# Reading a Nanobody Interface on SdhE, One Change at a Time

An arginine on a helix of the target, flanked by a phenylalanine and a leucine, gives this site its character: a positive charge set among greasy side chains. The target is SdhE, the FAD assembly factor, from Gammaproteobacteria. The binder is a nanobody, numbered sequentially along the chain shown.

Target sequence: MDKNQLRWRCRRGMRELDEAMLAYIDHHFDSATKPERELFVELLSLQDPTLFRLITGKDTDEHFQPLVDKITQTLQQKAAL

Starting design: QVQLVETGGGLVQAGGSLRLSCAASGNSIRNYDLGWYRQAPGKQRELVAAILDDGETLYADSVQGRFTISRDNAKNAVYLQMNSLTPEDTAVYFCNAETASLSVRISLKSYWGQGTQVTVSS

Predicted complex (target, then binder):
Amino acid sequence: MDKNQLRWRCRRGMRELDEAMLAYIDHHFDSATKPERELFVELLSLQDPTLFRLITGKDTDEHFQPLVDKITQTLQQKAAL
Amino acid sequence: QVQLVETGGGLVQAGGSLRLSCAASGNSIRNYDLGWYRQAPGKQRELVAAILDDGETLYADSVQGRFTISRDNAKNAVYLQMNSLTPEDTAVYFCNAETASLSVRISLKSYWGQGTQVTVSS
């Protein structure tokens, strides 16, 4: 699946989730390995409340956590500017 | 197993209000994230609002400030108050329940109602 198609899927219609998903696409997708890109596609397939729990730290998951950490770190760096 | 039944849909003029109700049976909703989704003809189903097991809410940008989700664990029910309705809100609205603690990996614990039609005339 190409980057533009995934970027379109990142828009879920909720500001917090949109910002998180787009942060990954815009800052990490091009340098990611194929397994990491596939994990991101899997992350995009989660229901919005589940994704929200992961992005906000209400829940953790060993499978997704390395990816979630990249997203949250990128969001923190953007907010510091 | 959780069974969900939506009520409260109908025809309303633009600017009007409706309150949707979703009754749950078969299990307590206490440990579930609850949500309202909608699907208009020819469009993908989208989340409208969710309320987590701890009471935190989230809303689609398109309904923020107009819709309010609430839950009543004692009555085993979830509600959606819809104000300032526009024709773009016309859709079938579905109630959803998803287990709060293990839902990341297990879609098998996601439950859906049959839906209720909301039609907003201009």

That arginine is the target's R53, between F52 and L54. In the starting design, the binder's D33 (CDR1) and D53 (CDR2) both form salt bridges with it. Nearby, binder D54 and E56 pair with the target's K58, while binder L52 and L58 rest against F52. On the other side, V104 of CDR3 meets target T50, L54, D61 and F64.

Structures and outcomes alike are computed: models generate each interface, and its effect on binding is predicted from them, not measured.

Each trial alters the running best, which at first is the starting design.

## Trial 1: A50S, L58Q, S101K

Problem: Three changes arrive together. In CDR2, A50 lightly meets target P49, and L58 lies against target M14 and F52. In CDR3, S101 just grazes target D59. What happens when serine, glutamine and lysine take their places?

Solution: Predicted binding is reduced, and the running best stays as it was. None of the three new side chains has a modelled position reliable enough to read contacts from. Glutamine is more polar than leucine, so it may suit the greasy M14 and F52 less well, but the trial cannot divide the loss among the three changes.

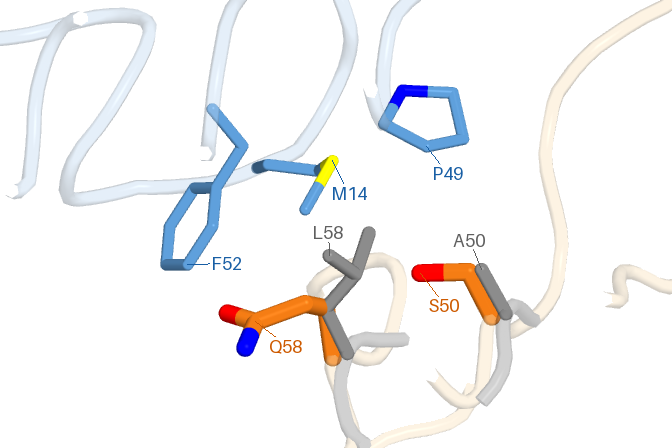
Close-up of L58Q and A50S near target M14, P49 and F52, with the old side chains in gray, the new ones in orange and the target's residues in blue. In every panel, a dashed line is a polar contact in that particular model; the text follows the consensus of the predictions, so the two can differ.

## Trial 2: V104F

Problem: V104 sits in CDR3, against target T50, L54, D61 and F64. Phenylalanine is also hydrophobic, but much larger. Does the extra bulk matter here?

Solution: Predicted affinity is essentially unchanged, so the change is not carried forward. The placement of F104 is uncertain, and the contacts cannot say how the larger ring is accommodated.

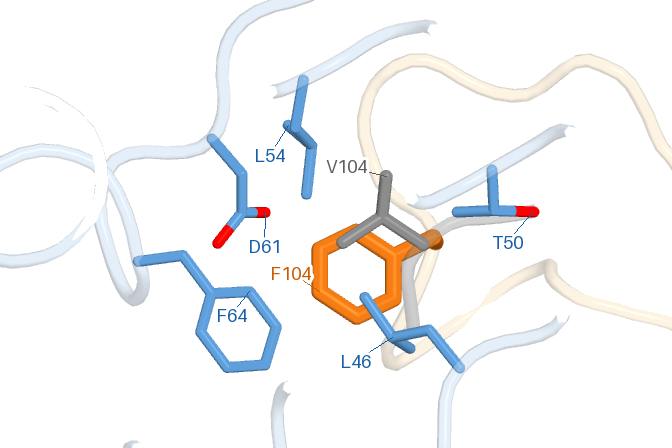
Close-up of V104F with target L46, T50, L54, D61 and F64.

## Trial 3: A50I

Problem: A50, in CDR2, has only a light contact with target P49. Isoleucine would offer more hydrophobic surface. Is there a use for it?

Solution: The variant is predicted to bind worse, and the running best is kept. The model does not settle on a dependable position for I50. One plausible reading is that there is little spare room for a branched, bulkier side chain beside P49.

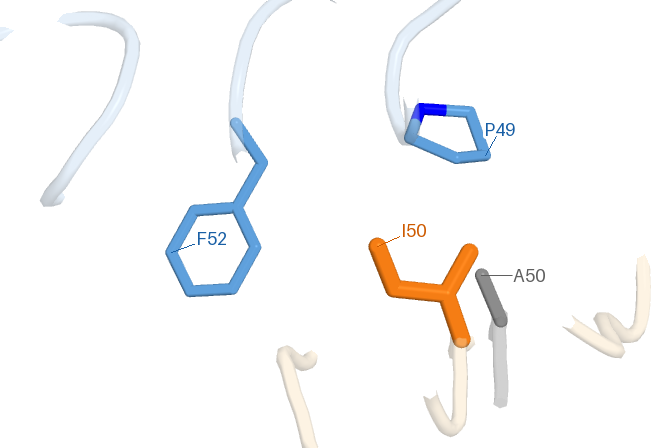
Close-up of A50I with target P49 and F52.

## Trial 4: E56S

Problem: E56, in CDR2, forms a salt bridge with target K58 and also lies against F52 and K58. Serine is shorter and uncharged. How much does the charge count for?

Solution: Predicted binding is about the same, and the running best remains in place. S56 still reaches K58, now through a hydrogen bond. Elsewhere in the binder, L58 gains contact with target D48, A60 with M14, and D61 with R15. These small gains, together with the surviving polar link, may offset the lost salt bridge.

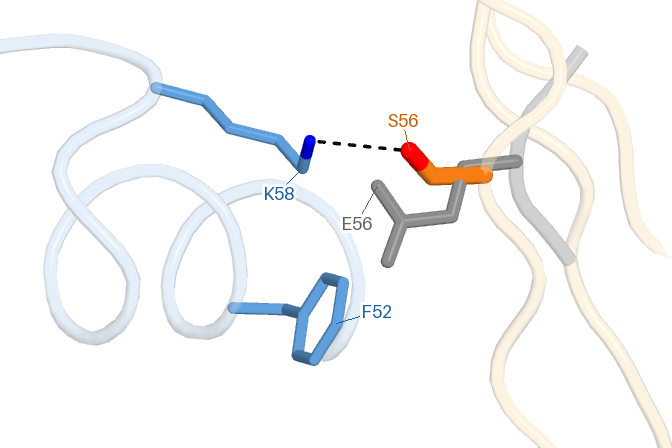
Close-up of E56S with target F52 and K58.

## Trial 5: E56K

Problem: The same glutamate, with the same salt bridge to target K58, now becomes lysine. What does reversing the charge do?

Solution: Predicted affinity falls, and the change is dropped. K56 has no well-defined place in the model, so its contacts remain unknown. The likely reason is charge: a lysine here would face the target's own lysine, where the glutamate had an opposite partner.

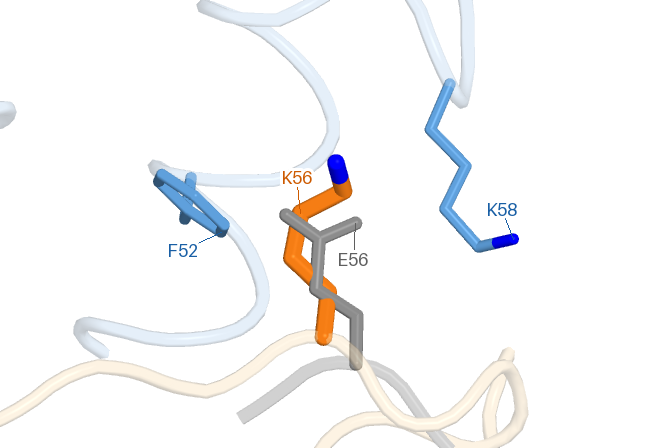
Close-up of E56K with target F52 and K58.

## Trial 6: L52Y

Problem: L52, in CDR2, rests against target F52, R53 and K58. Tyrosine brings an aromatic ring and a hydroxyl group. What does the interface make of them?

Solution: The variant is predicted to bind far better and becomes the running best. The side chain of Y52 hydrogen-bonds to the backbone of target P49 and lies against P49 and R53. The charged contacts rearrange too: binder D54 and E56 now form salt bridges with R53, D33 and D53 let go of it, and D54 releases K58. Binder L47 also gains contact with P49. Tyrosine probably helps by joining a broad ring to a polar group, which leucine lacks.

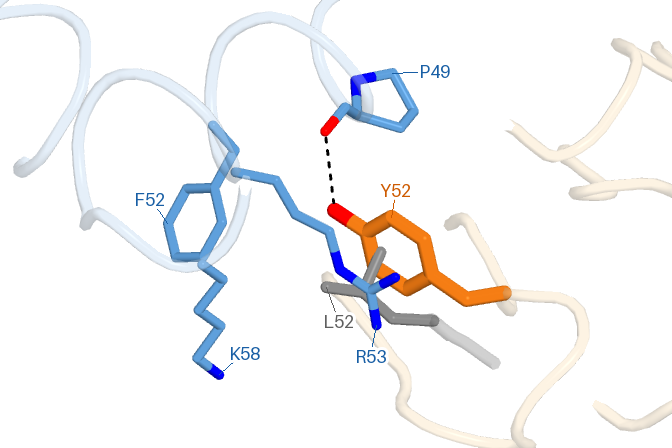
Close-up of L52Y with target P49, F52, R53 and K58.

## Trial 7: V104A

Problem: In the new running best, V104 of CDR3 makes a backbone hydrogen bond to target D61 and touches D61 and F64. Alanine cuts the side chain back. Is the valine needed?

Solution: Predicted binding is unchanged within the resolution of the comparison, and the running best stands. A104 keeps no lasting contact with the target, while L102 nearby picks up contact with target D59. That exchange may be why the loss costs so little.

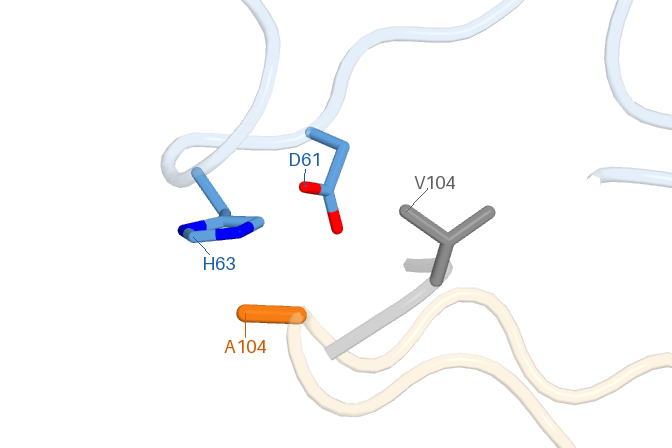
Close-up of V104A with target D61 and H63, the old binder laid onto the new pose.

## Trial 8: A50L, E98Y, L108R

Problem: One change falls in CDR2 and two in CDR3. A50 sits against target P49. E98 lies against target Q47 and hydrogen-bonds to T50. L108 only brushes T50. All three replacements are larger. Do they add up to a better fit?

Solution: Predicted affinity falls, and the running best is retained. Yet the new residues do find partners: L50 meets P49 and F52, Y98 meets Q47 and P49, and R108 contacts Q47 and P49, with a backbone hydrogen bond to Q47 and another hydrogen bond to T50. The whole pose shifts, however. Binder Y37 trades its hydrogen bond to Q47 for one to D48, L47 leaves M14 and D48 for F52, and E56 presses on K58. The contact list does not explain the loss, and no single change can be blamed.

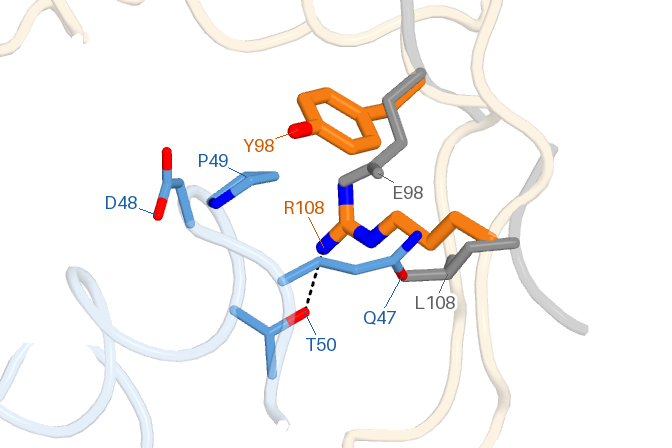
Close-up of E98Y and L108R with target Q47, D48, P49 and T50, the old binder laid onto the new pose.

## Trial 9: Y52I

Problem: Y52, in CDR2, hydrogen-bonds to the backbone of target P49 and lies against P49 and R53. Isoleucine is hydrophobic, but has neither ring nor hydroxyl. Can it stand in?

Solution: The variant is predicted to bind far worse, so Y52 stays. I52 cannot be placed with confidence. Whatever its position, its side chain cannot form the hydrogen bond to P49, which is a likely part of the loss.

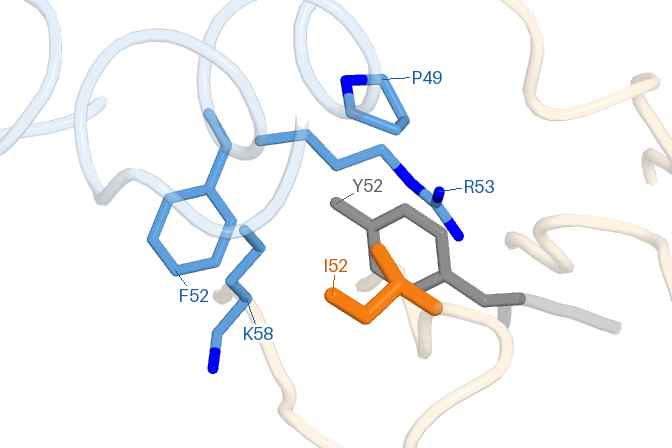
Close-up of Y52I with target P49, F52, R53 and K58.

## Trial 10: L58T, S103T, S110L

Problem: L58 of CDR2 lies against target M14 and F52. In CDR3, S103 skims target D61, and S110 hydrogen-bonds to Q47. Threonine replaces the first two, and leucine the third. What is the combined effect?

Solution: Predicted binding is greatly reduced, and none of the changes is kept. The new side chains have no trustworthy positions. L110 cannot repeat the side-chain hydrogen bonding open to serine, and T58 offers less greasy surface than leucine; either could contribute, but the trial does not separate them.

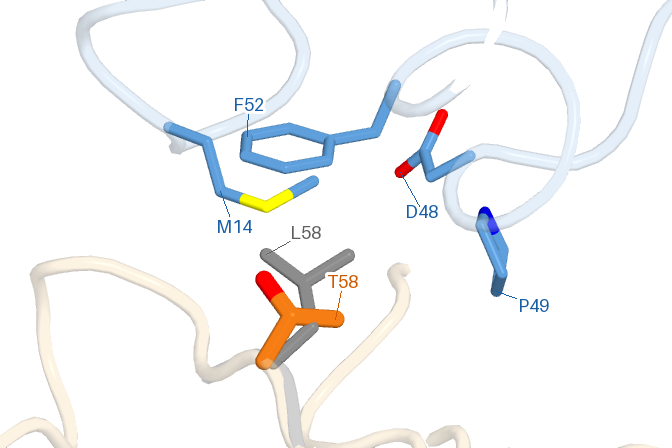
Close-up of L58T with target M14, D48, P49 and F52, the variant laid onto the earlier design's pose.

## Trial 11: L58D

Problem: L58 changes by itself this time, from a greasy side chain against target M14 and F52 to a charged aspartate. How does the site respond?

Solution: Predicted affinity drops sharply, and the running best holds. The model gives D58 no reliable contacts. An acid is probably a poor match for the hydrophobic surface that M14 and F52 present.

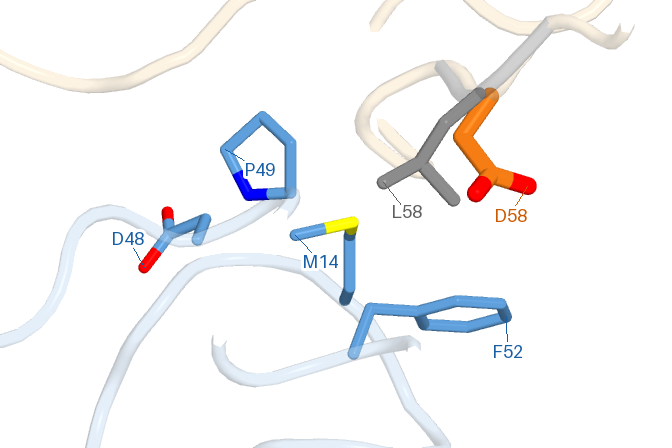
Close-up of L58D with target M14, D48, P49 and F52, the variant laid onto the earlier design's pose.

## Trial 12: Y52R

Problem: Y52 again, with its hydrogen bond to the backbone of P49 and its contact with P49 and R53. Arginine is long and polar, and carries a positive charge. Will it serve?

Solution: It is predicted to bind far worse, and Y52 is kept. The position of R52 is unclear. Placing a positive charge near the target's R53 is a likely source of trouble.

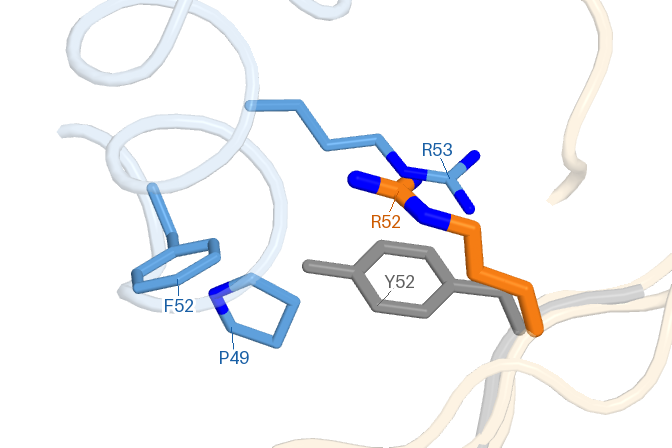
Close-up of Y52R with target P49, F52 and R53, the variant laid onto the earlier design's pose.

## Trial 13: L108Y

Problem: L108, in CDR3, just reaches target T50. Tyrosine is larger and can form hydrogen bonds. Does that change the balance?

Solution: Predicted binding stays level, and the running best does not change. Y108 gains a hydrogen bond to Q47, and L102 gains contact with target D61, but V104 loses its contacts with D61 and F64. The gains and losses may roughly cancel.

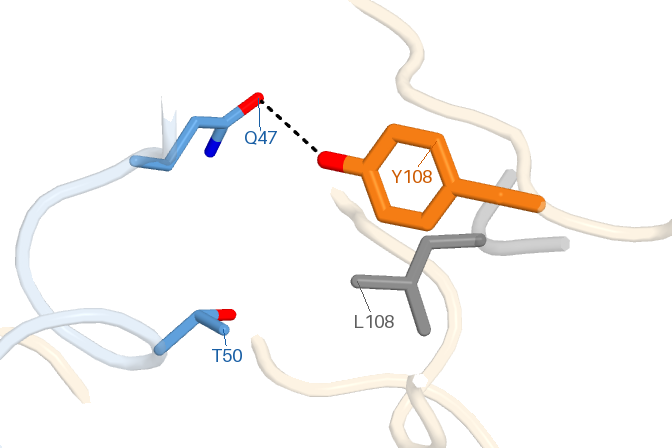
Close-up of L108Y with target Q47 and T50.

## Trial 14: N96L

Problem: N96, in CDR3, hydrogen-bonds to target Q47. Leucine is similar in size but hydrophobic. Is contact alone enough at this spot?

Solution: Predicted affinity falls steeply, and N96 remains. L96 still touches Q47, but the hydrogen bond is gone, and S110 loses its own bond to Q47 as well. Y37 gains one to the backbone of target D48. The polar Q47 seems better served by a polar partner.

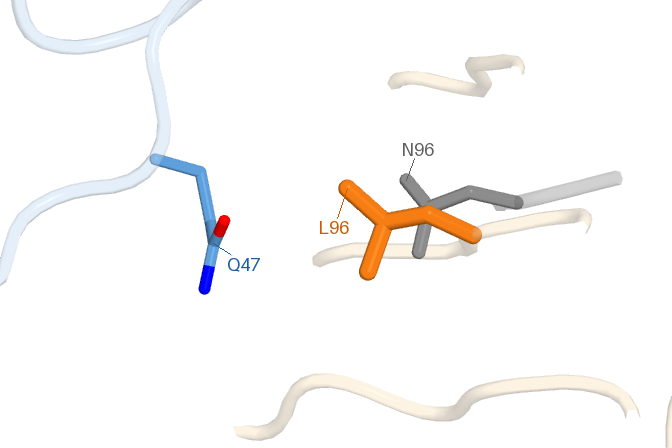
Close-up of N96L with target Q47.

## Trial 15: D33Y

Problem: D33, in CDR1, no longer has a steady contact with the target, having let go of R53 when Y52 came in. Tyrosine swaps its charge for a large aromatic side chain. What follows?

Solution: Predicted binding is improved, and this variant becomes the running best. Y33 makes light contact with target P49, T50, R53 and D59, while L47 leaves P49 and V104 leaves D61. The larger side chain may help by reaching more of the target, though contacts this slight explain the gain only in part.

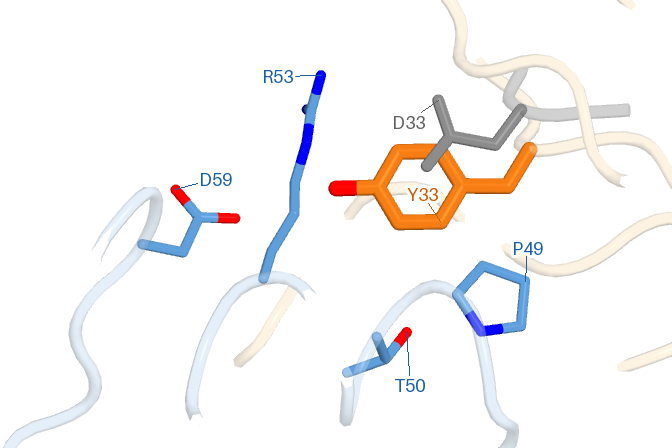
Close-up of D33Y with target P49, T50, R53 and D59.

## Trial 16: L102I, V104R, I106A

Problem: All three changes lie in CDR3. L102 rests against target T50 and L54, while V104 and I106 have no steady target contact. What do isoleucine, arginine and alanine do there?

Solution: The variant is predicted to bind better and becomes the running best. I102 now lies against target L46, T50, L54, D61 and F64, with a backbone hydrogen bond to D59. R104 and A106 still lack steady contacts. The visible gain is at I102, where a hydrophobic side chain suits greasy neighbors, but the three changes are not tested apart.

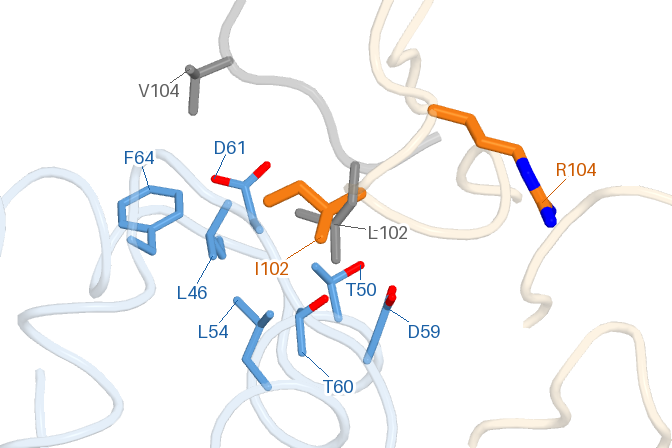
Close-up of L102I and V104R with target L46, T50, L54, D59, T60, D61 and F64.

## The overall best

The design from trial 16 is the overall best. It carries D33Y, L52Y, L102I, V104R and I106A, and is predicted to bind far better than the starting design.

Final design: QVQLVETGGGLVQAGGSLRLSCAASGNSIRNYYLGWYRQAPGKQRELVAAIYDDGETLYADSVQGRFTISRDNAKNAVYLQMNSLTPEDTAVYFCNAETASISRRASLKSYWGQGTQVTVSS

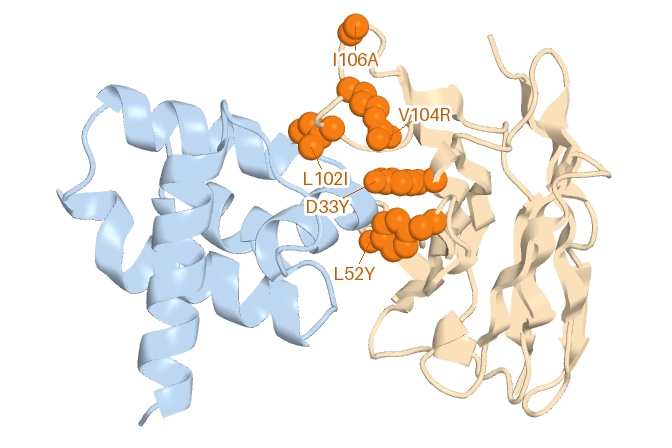
The whole final complex, with the target in pale blue, the binder in pale orange and the side chains that differ from the start as orange spheres.

## What this target wants from a binder

The predictions favor a tyrosine at binder position 52, where it meets P49 and R53; leucine, isoleucine and arginine all fare worse. Near it, acids suit the positive patch: in the final model D54 pairs with R53, and E56 with both R53 and K58. Serine at 56 is tolerated in the starting design, but lysine is not.

Position 58 calls for a greasy side chain against M14 and F52. Aspartate there is predicted to be very costly, and the trials that include glutamine or threonine point the same way, though other changes came with them. Position 50 appears best left small, since isoleucine alone lowers predicted binding.

Around Q47, polar partners are favored. N96 matters most clearly, as leucine in its place is heavily penalized; S110 also bonds to Q47, but its own share is not isolated. Tyrosine at 33 helps modestly. A hydrophobic residue at 102 fits the surface formed by L46, T50, L54 and F64, with isoleucine a promising but unseparated choice. Position 104 is forgiving: phenylalanine and alanine leave the prediction level, and arginine is accepted within an improved combination.

What to avoid, then, is positive charge facing R53 and K58, acid against M14 and F52, and the loss of polar contact with Q47. Added contacts are no guarantee either: in trial 8 the new side chains find partners, yet predicted binding declines.